# Side-chain swaps in a minibinder against a plasmid maintenance killer protein

Target sequence: MEFRRNSLRRFHTNGVPPKYIPPELRAAARRKLVMIARATNINDLRIPPANHLERLSGNLDGYYSIRVNAQWRIIFIWTEKGAVDVEFTDYHH

Starting binder sequence: MSELSEKEMKKMLDEGWEKLDKNVELHFFALGMLRKYEEKGIEGIIREYRRLKRKKPKSMGKEIDEVFMTAVLYLIMQKLEEEREAQ

Predicted complex (target, then binder):
Amino acid sequence: MEFRRNSLRRFHTNGVPPKYIPPELRAAARRKLVMIARATNINDLRIPPANHLERLSGNLDGYYSIRVNAQWRIIFIWTEKGAVDVEFTDYHH
Amino acid sequence: MSELSEKEMKKMLDEGWEKLDKNVELHFFALGMLRKYEEKGIEGIIREYRRLKRKKPKSMGKEIDEVFMTAVLYLIMQKLEEEREAQ
Repeated sequence: MEFRRNSLRRFHTNGVPPKYIPPELRAAARRKLVMIARATNINDLRIPPANHLERLSGNLDGYYSIRVNAQWRIIFIWTEKGAVDVEFTDYHH
Repeated sequence: MSELSEKEMKKMLDEGWEKLDKNVELHFFALGMLRKYEEKGIEGIIREYRRLKRKKPKSMGKEIDEVFMTAVLYLIMQKLEEEREAQ
């Protein structure tokens, strides 16, 4: 699994929280990162349904997203070797 | 005529999903069961359920039962949807 930022990689591997992730979301975000890291098929990420797995379009064509909460998502590109360019991002509806 | 409605099953399924969303280990038990169902059908998911009950501490038994129920409800709901589309 490949990350857009080293701080997110360190969060996944070592538990060191990056400043840009709100403290109240850090546990949920790390759980979602584990789900992405261990998925063997993109459809694994449809479960649980609260992930709201969706394929993005426009400037993020080729990305998938799963929700951490109503405002924050994890986005990534899905490849045969798993997720790449993994990033935690603020998403406005 | 079913005494357990699709609405009631969906509520139970939603409650099960909420628990799995908050517990990564249980989430992966459910995925493992569903993968075995995809490979071997009903025998696969039952065999995986029994394997987890033997391998994991007795204190996890209730949680593994709940994971199994959630996975089974999911499969039932999918089958019901498929049957409606075939009609």

The target was a plasmid maintenance system killer protein from Corynebacterium. Its site combined a helical face (Arg31, Lys32, Val34, Met35 and Arg38) with a stretch of loop and helix containing Ala39, Thr40, Asp44, Leu45, Ile47, Pro48 and Pro49. The 87-residue binder met it with its first, second and fourth helices.

All structures and binding effects described here came from computational prediction, not laboratory measurement. Each mutant was built on the running best, and its swaps were kept only if it took over that role.

## His27 to lysine

The first mutant had lysine in place of His27, which rested against the target's Met35 and Ile47 from the binder's second helix. The change was predicted to hurt binding severely. No reliable pose emerged, perhaps because a flexible, charged chain replaced a ring poorly on this nonpolar patch.

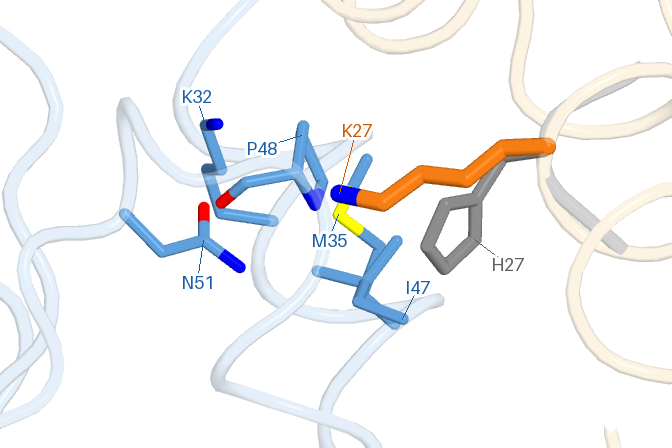
Lysine in place of His27, laid onto the earlier pose near target Met35 and Ile47, with the old side chain gray, the new one orange and target residues blue. The close-ups each come from a single predicted structure, whose polar contacts are dashed; the description keeps to bonds found in a majority of the models.

## Asp21 to glutamate, Val24 to alanine

Glutamate replaced Asp21, and alanine replaced Val24. In the first helix, Asp21 formed a salt bridge with the target's Lys32, touched Pro48 and hydrogen-bonded through its backbone to Arg31; Val24 lay against target Arg31 and Val34. Relative to the running best, the pair seemed to strongly disfavor complex formation. The binder could not be placed confidently. Alanine may have left a gap, but neither swap was tested alone.

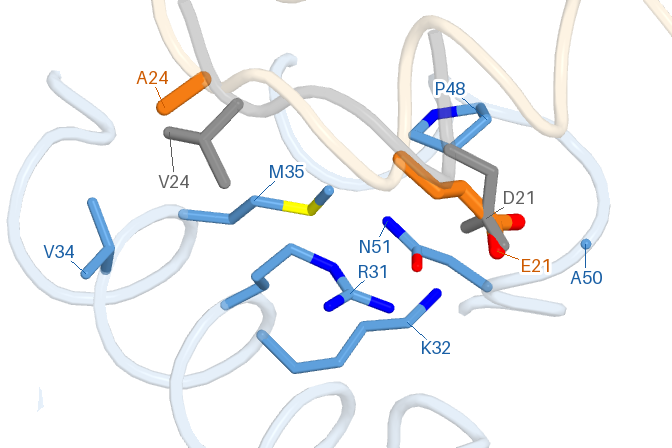
The swaps at Asp21 and Val24, near target Arg31, Lys32 and Val34.

## Lys40 to tyrosine

Tyrosine went in place of the binder's Lys40, which had no lasting target contact. The swap was predicted to be neutral for binding. Tyrosine made no steady contact either, the likely reason it mattered so little.

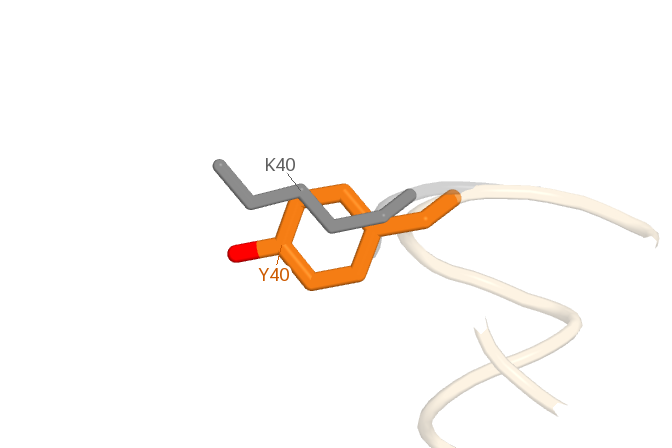
Tyrosine in place of Lys40, with no target residue close enough to draw.

## Leu31 to glutamine, Arg35 to glutamate

Glutamine replaced the binder's Leu31, which touched target Asp44 and Ile47. Glutamate replaced its Arg35, which hydrogen-bonded to target Thr40 and paired with Asp44. With both in place, the binder fell far below the running best in predicted binding. Gln31 hydrogen-bonded to the Asp44 backbone but lost Ile47, while Glu35 brought negative charge close to Asp44. Repulsion and lost packing may both have contributed.

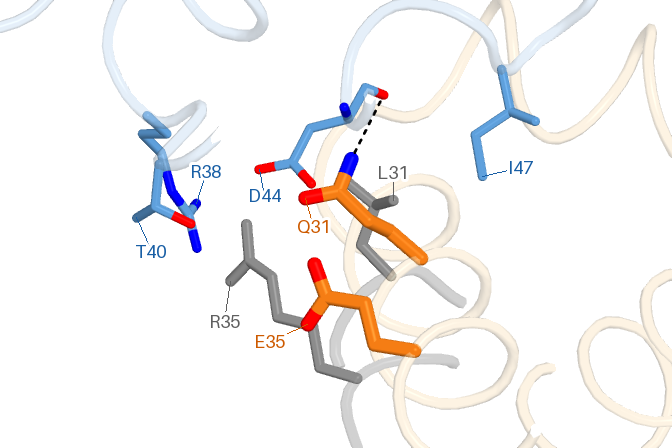
The swaps at Leu31 and Arg35, near target Thr40, Asp44 and Ile47.

## Phe28 to glutamate, Leu31 to tryptophan

This mutant had glutamate in place of Phe28, which leaned on the target's Arg38, and tryptophan in place of Leu31, the neighbor of target Asp44 and Ile47. In modelled binding, it was far inferior to the running best. Yet Glu28 gained a salt bridge with Arg38, and Trp31 spread to target Met35, Arg38, Ala39 and Leu45 and hydrogen-bonded to the Asp44 backbone. These gains did not explain the result, though the large ring may have crowded the interface.

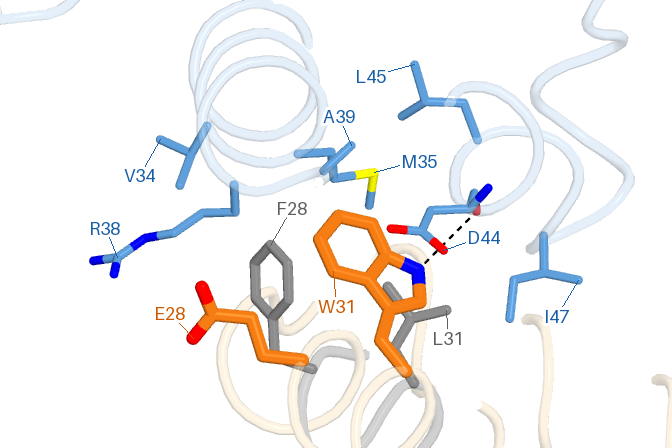
The swaps at Phe28 and Leu31, near target Arg38, Asp44 and Ile47.

## Leu31 to methionine

Methionine alone went in place of Leu31, beside target Asp44 and Ile47. It appeared to impair predicted binding. Both contacts survived, so the cause was unclear; a longer, unbranched chain may have fitted less snugly.

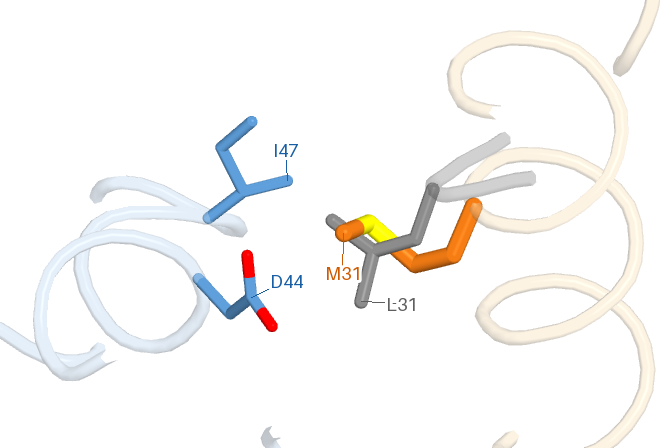
Methionine in place of Leu31, near target Asp44 and Ile47.

## Leu31 to histidine, Tyr74 to phenylalanine

Histidine replaced Leu31, and phenylalanine replaced Tyr74 in the fourth helix. Both old residues touched the target's Ile47. The change was computed to hurt binding badly. Phe74 kept that contact, but the binder's His27 and His31 lacked it, although His31 hydrogen-bonded to the target's Asp44 backbone. Poorer coverage of Ile47 was a plausible cause, though the missing tyrosine hydroxyl could also have mattered.

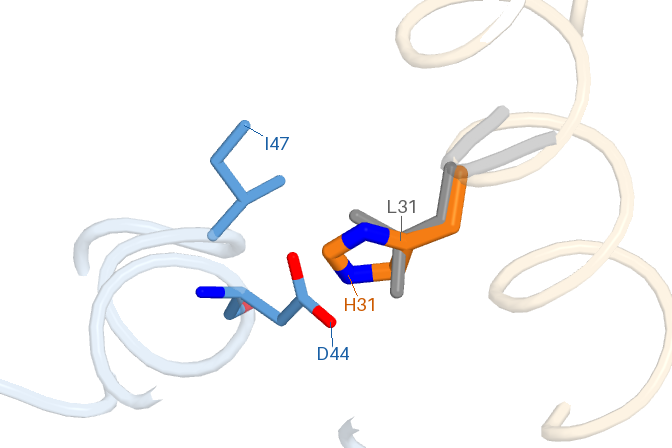
Histidine in place of Leu31, near target Asp44 and Ile47.

## Tyr74 to aspartate

Aspartate went in place of Tyr74, whose ring met the target's Ile47. Relative to the running best, it seemed to strongly disfavor the modelled complex, and the pose became uncertain. A short, charged side chain presumably could not cover a hydrophobic partner.

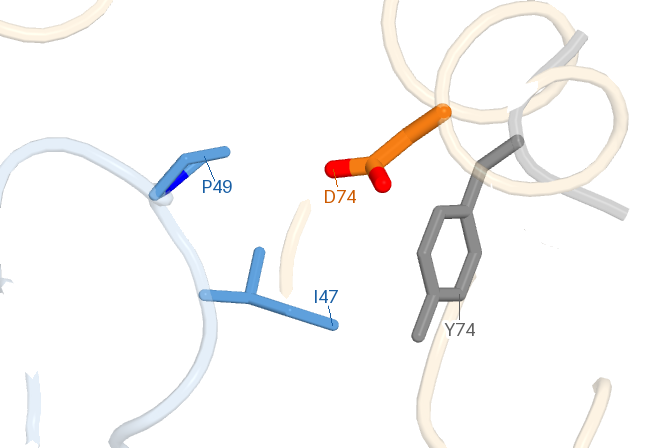
Aspartate in place of Tyr74, near target Ile47 and Pro49.

## Trp17 to tyrosine, Asp21 to glutamate

Tyrosine replaced Trp17, which lay across target Ile47, Pro48 and Pro49, and glutamate replaced Asp21, the partner of target Lys32. The pair was predicted to benefit binding, and this mutant became the running best. Both positions kept their contacts, while the binder's His27 traded packing on Ile47 for a hydrogen bond to its backbone. That shift may have helped, but neither swap could be credited separately.

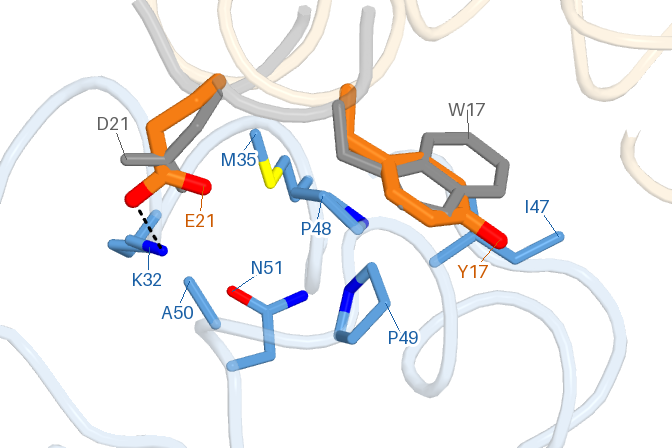
The swaps at Trp17 and Asp21, near target Lys32, Ile47, Pro48 and Pro49.

## Phe28 to glutamine

Glutamine went in place of Phe28, against the target's Arg38. With it, the binder roughly matched the running best in predicted binding. Gln28 still lay along Arg38, suggesting that this contact did not require a ring.

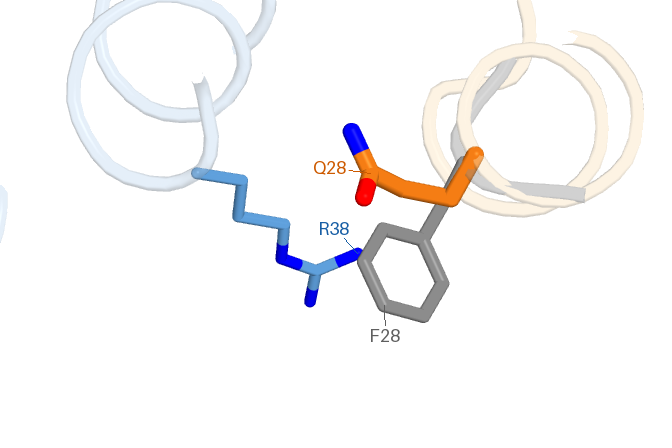
Glutamine in place of Phe28, near target Arg38.

## Val24 to methionine

The next mutant had methionine in place of Val24, next to target Arg31 and Val34. In terms of predicted binding, it was far inferior to the running best. Met24 also reached target Met35, but the binder's His27 lost its hydrogen bond to Ile47, and Leu31 lost touch with Asp44. The longer chain probably pushed the second helix out of position.

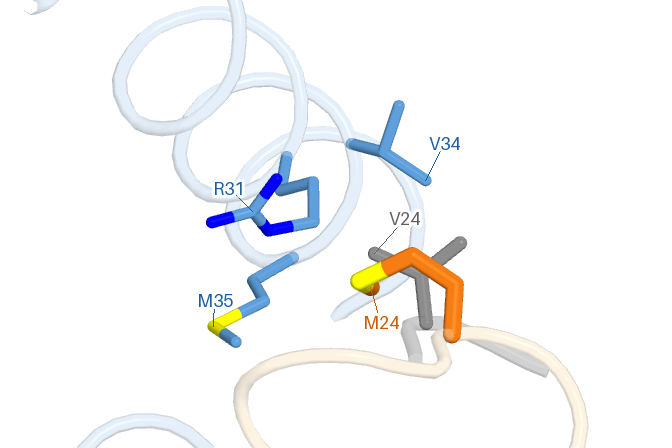
Methionine in place of Val24, near target Arg31, Val34 and Met35.

## Leu31 to threonine, Arg35 to lysine

Threonine replaced Leu31, which by then touched only target Asp44, and lysine replaced Arg35, the partner of target Thr40 and Asp44. Together they appeared to have little effect on predicted binding. Those contacts all persisted, and the binder's His27 gained a hydrogen bond to the Asp44 backbone. A compact branch and a retained positive charge apparently sufficed.

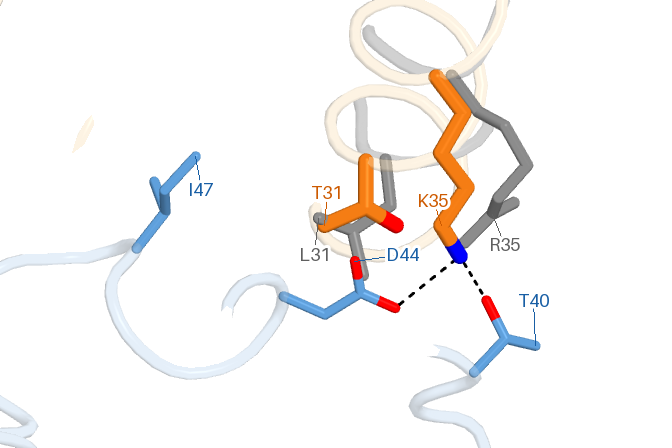
The swaps at Leu31 and Arg35, near target Thr40, Asp44 and Ile47.

## His27 to tryptophan

Tryptophan went in place of His27, which touched the target's Met35 and hydrogen-bonded to its Ile47 backbone. The change was predicted to help binding and gave a new running best. Trp27 kept both interactions and added packing against target Ala39, Asp44, Leu45 and Ile47. Its larger ring probably filled space that histidine had left open, while still offering an NH donor.

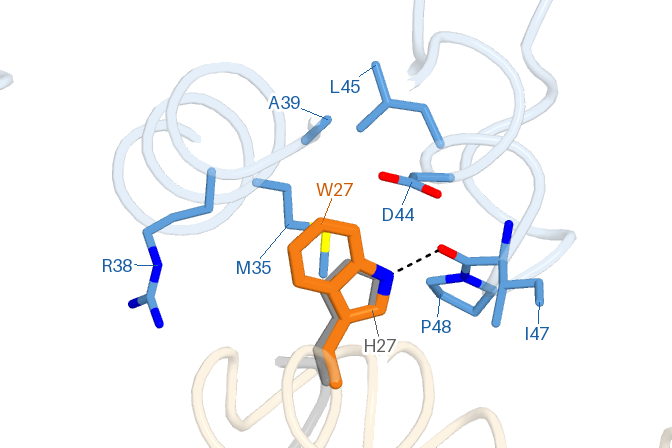
Tryptophan in place of His27, among target Met35, Ala39, Asp44, Leu45 and Ile47.

## Leu20 to serine

Serine went in place of the binder's Leu20, which only grazed target Met35 and Ile47. Relative to the running best, it seemed to strongly disfavor the computed complex. Ser20 brushed Met35 alone. So small a contact loss hardly explained the outcome; leucine may have supported the binder's own helix packing.

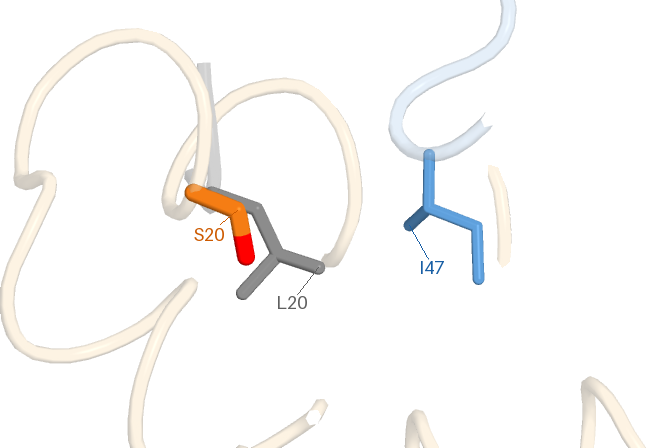
Serine in place of Leu20, near target Ile47.

## Lys22 to glutamate

Glutamate went in place of Lys22, at the fringe of the target's Arg31. The swap was predicted to be neutral for binding. Glu22 stayed equally peripheral, presumably too loosely engaged for the opposite charges to pay off.

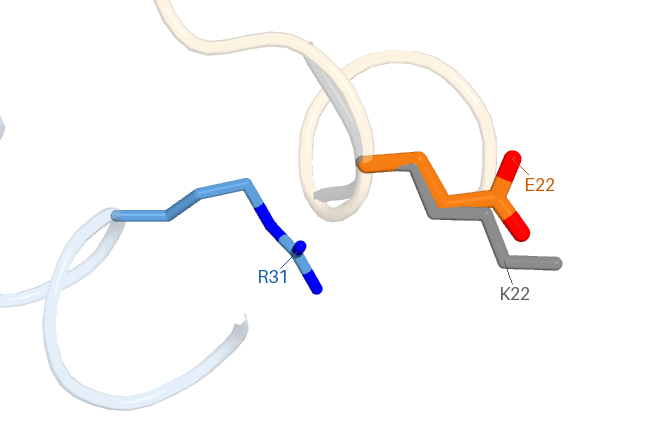
Glutamate in place of Lys22, near target Arg31.

## Glu21 to aspartate, Leu31 to isoleucine

Aspartate returned in place of Glu21, which paired with target Lys32, and isoleucine replaced Leu31, beside target Asp44. With both, the binder outperformed the running best in predicted binding and succeeded it. Asp21 kept the same partners, and Ile31 reached the target's Ile47, although the binder's Trp27 stopped packing there. Isoleucine's branching may have fitted better, but its share of the gain was not isolated.

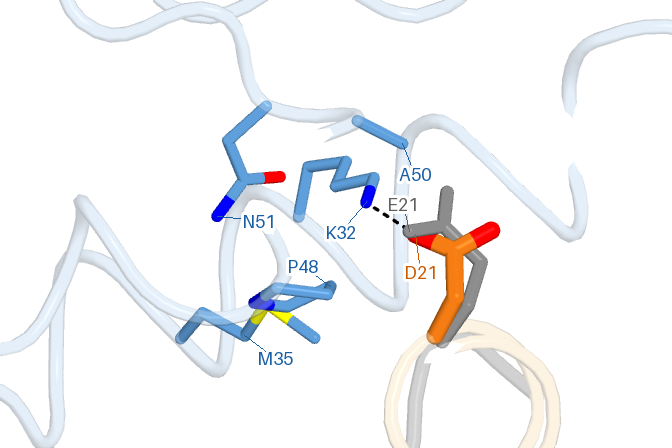
Aspartate in place of Glu21, near target Lys32 and Pro48.

## Tyr17 to arginine

Arginine went in place of Tyr17, which covered target Ile47, Pro48 and Pro49. In modelled binding, the mutant was far inferior to the running best. Arg17 held only Pro49, and the binder's Tyr74 lost Ile47, although Trp27 regained it. The proline-rich patch probably needed a broad aromatic face.

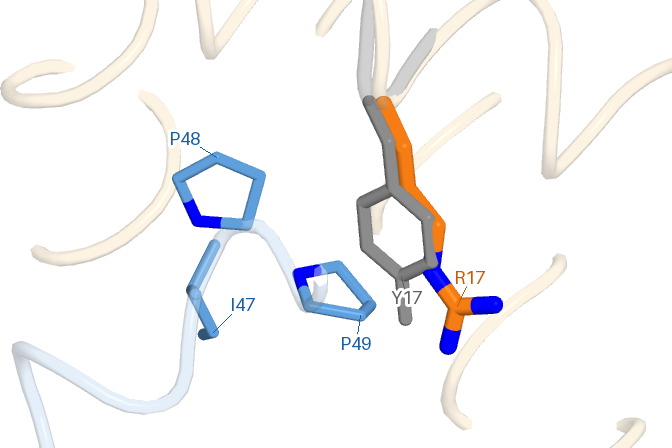
Arginine in place of Tyr17, near target Ile47, Pro48 and Pro49.

## The final design and the target's preferences

The best design carried tyrosine in place of Trp17, tryptophan in place of His27 and isoleucine in place of Leu31. Its interface was confidently modelled, and its predicted binding far exceeded that of the starting binder.

Final binder sequence: MSELSEKEMKKMLDEGYEKLDKNVELWFFAIGMLRKYEEKGIEGIIREYRRLKRKKPKSMGKEIDEVFMTAVLYLIMQKLEEEREAQ

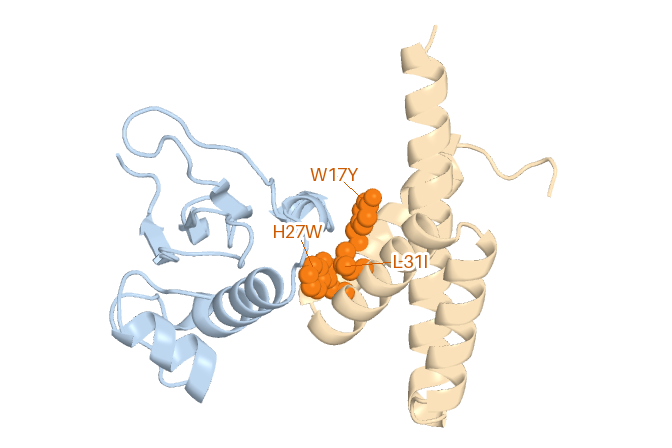
The final complex, with the target pale blue, the binder pale orange and the changed side chains as orange spheres.

The predictions favored enclosing the target's Ile47 in hydrophobic side chains. On the binder, that meant an aromatic at position 17 over the prolines, tyrosine at 74, a compact branched residue at 31, and tryptophan at 27, which also covered target Met35 and hydrogen-bonded to the Ile47 backbone. Valine at 24 and leucine at 20 were best retained. Around this core, the favored designs had an acid at 21 facing target Lys32 and a base at 35 facing target Asp44. Binder positions 22, 28 and 40 each tolerated a swap.

The predictions argued against charge at binder positions 17, 27 and 74, longer chains at 24 and 31, serine at 20 and, less certainly, an acid at 35. Added contacts offered no assurance of stronger predicted binding, especially when neighboring residues lost theirs.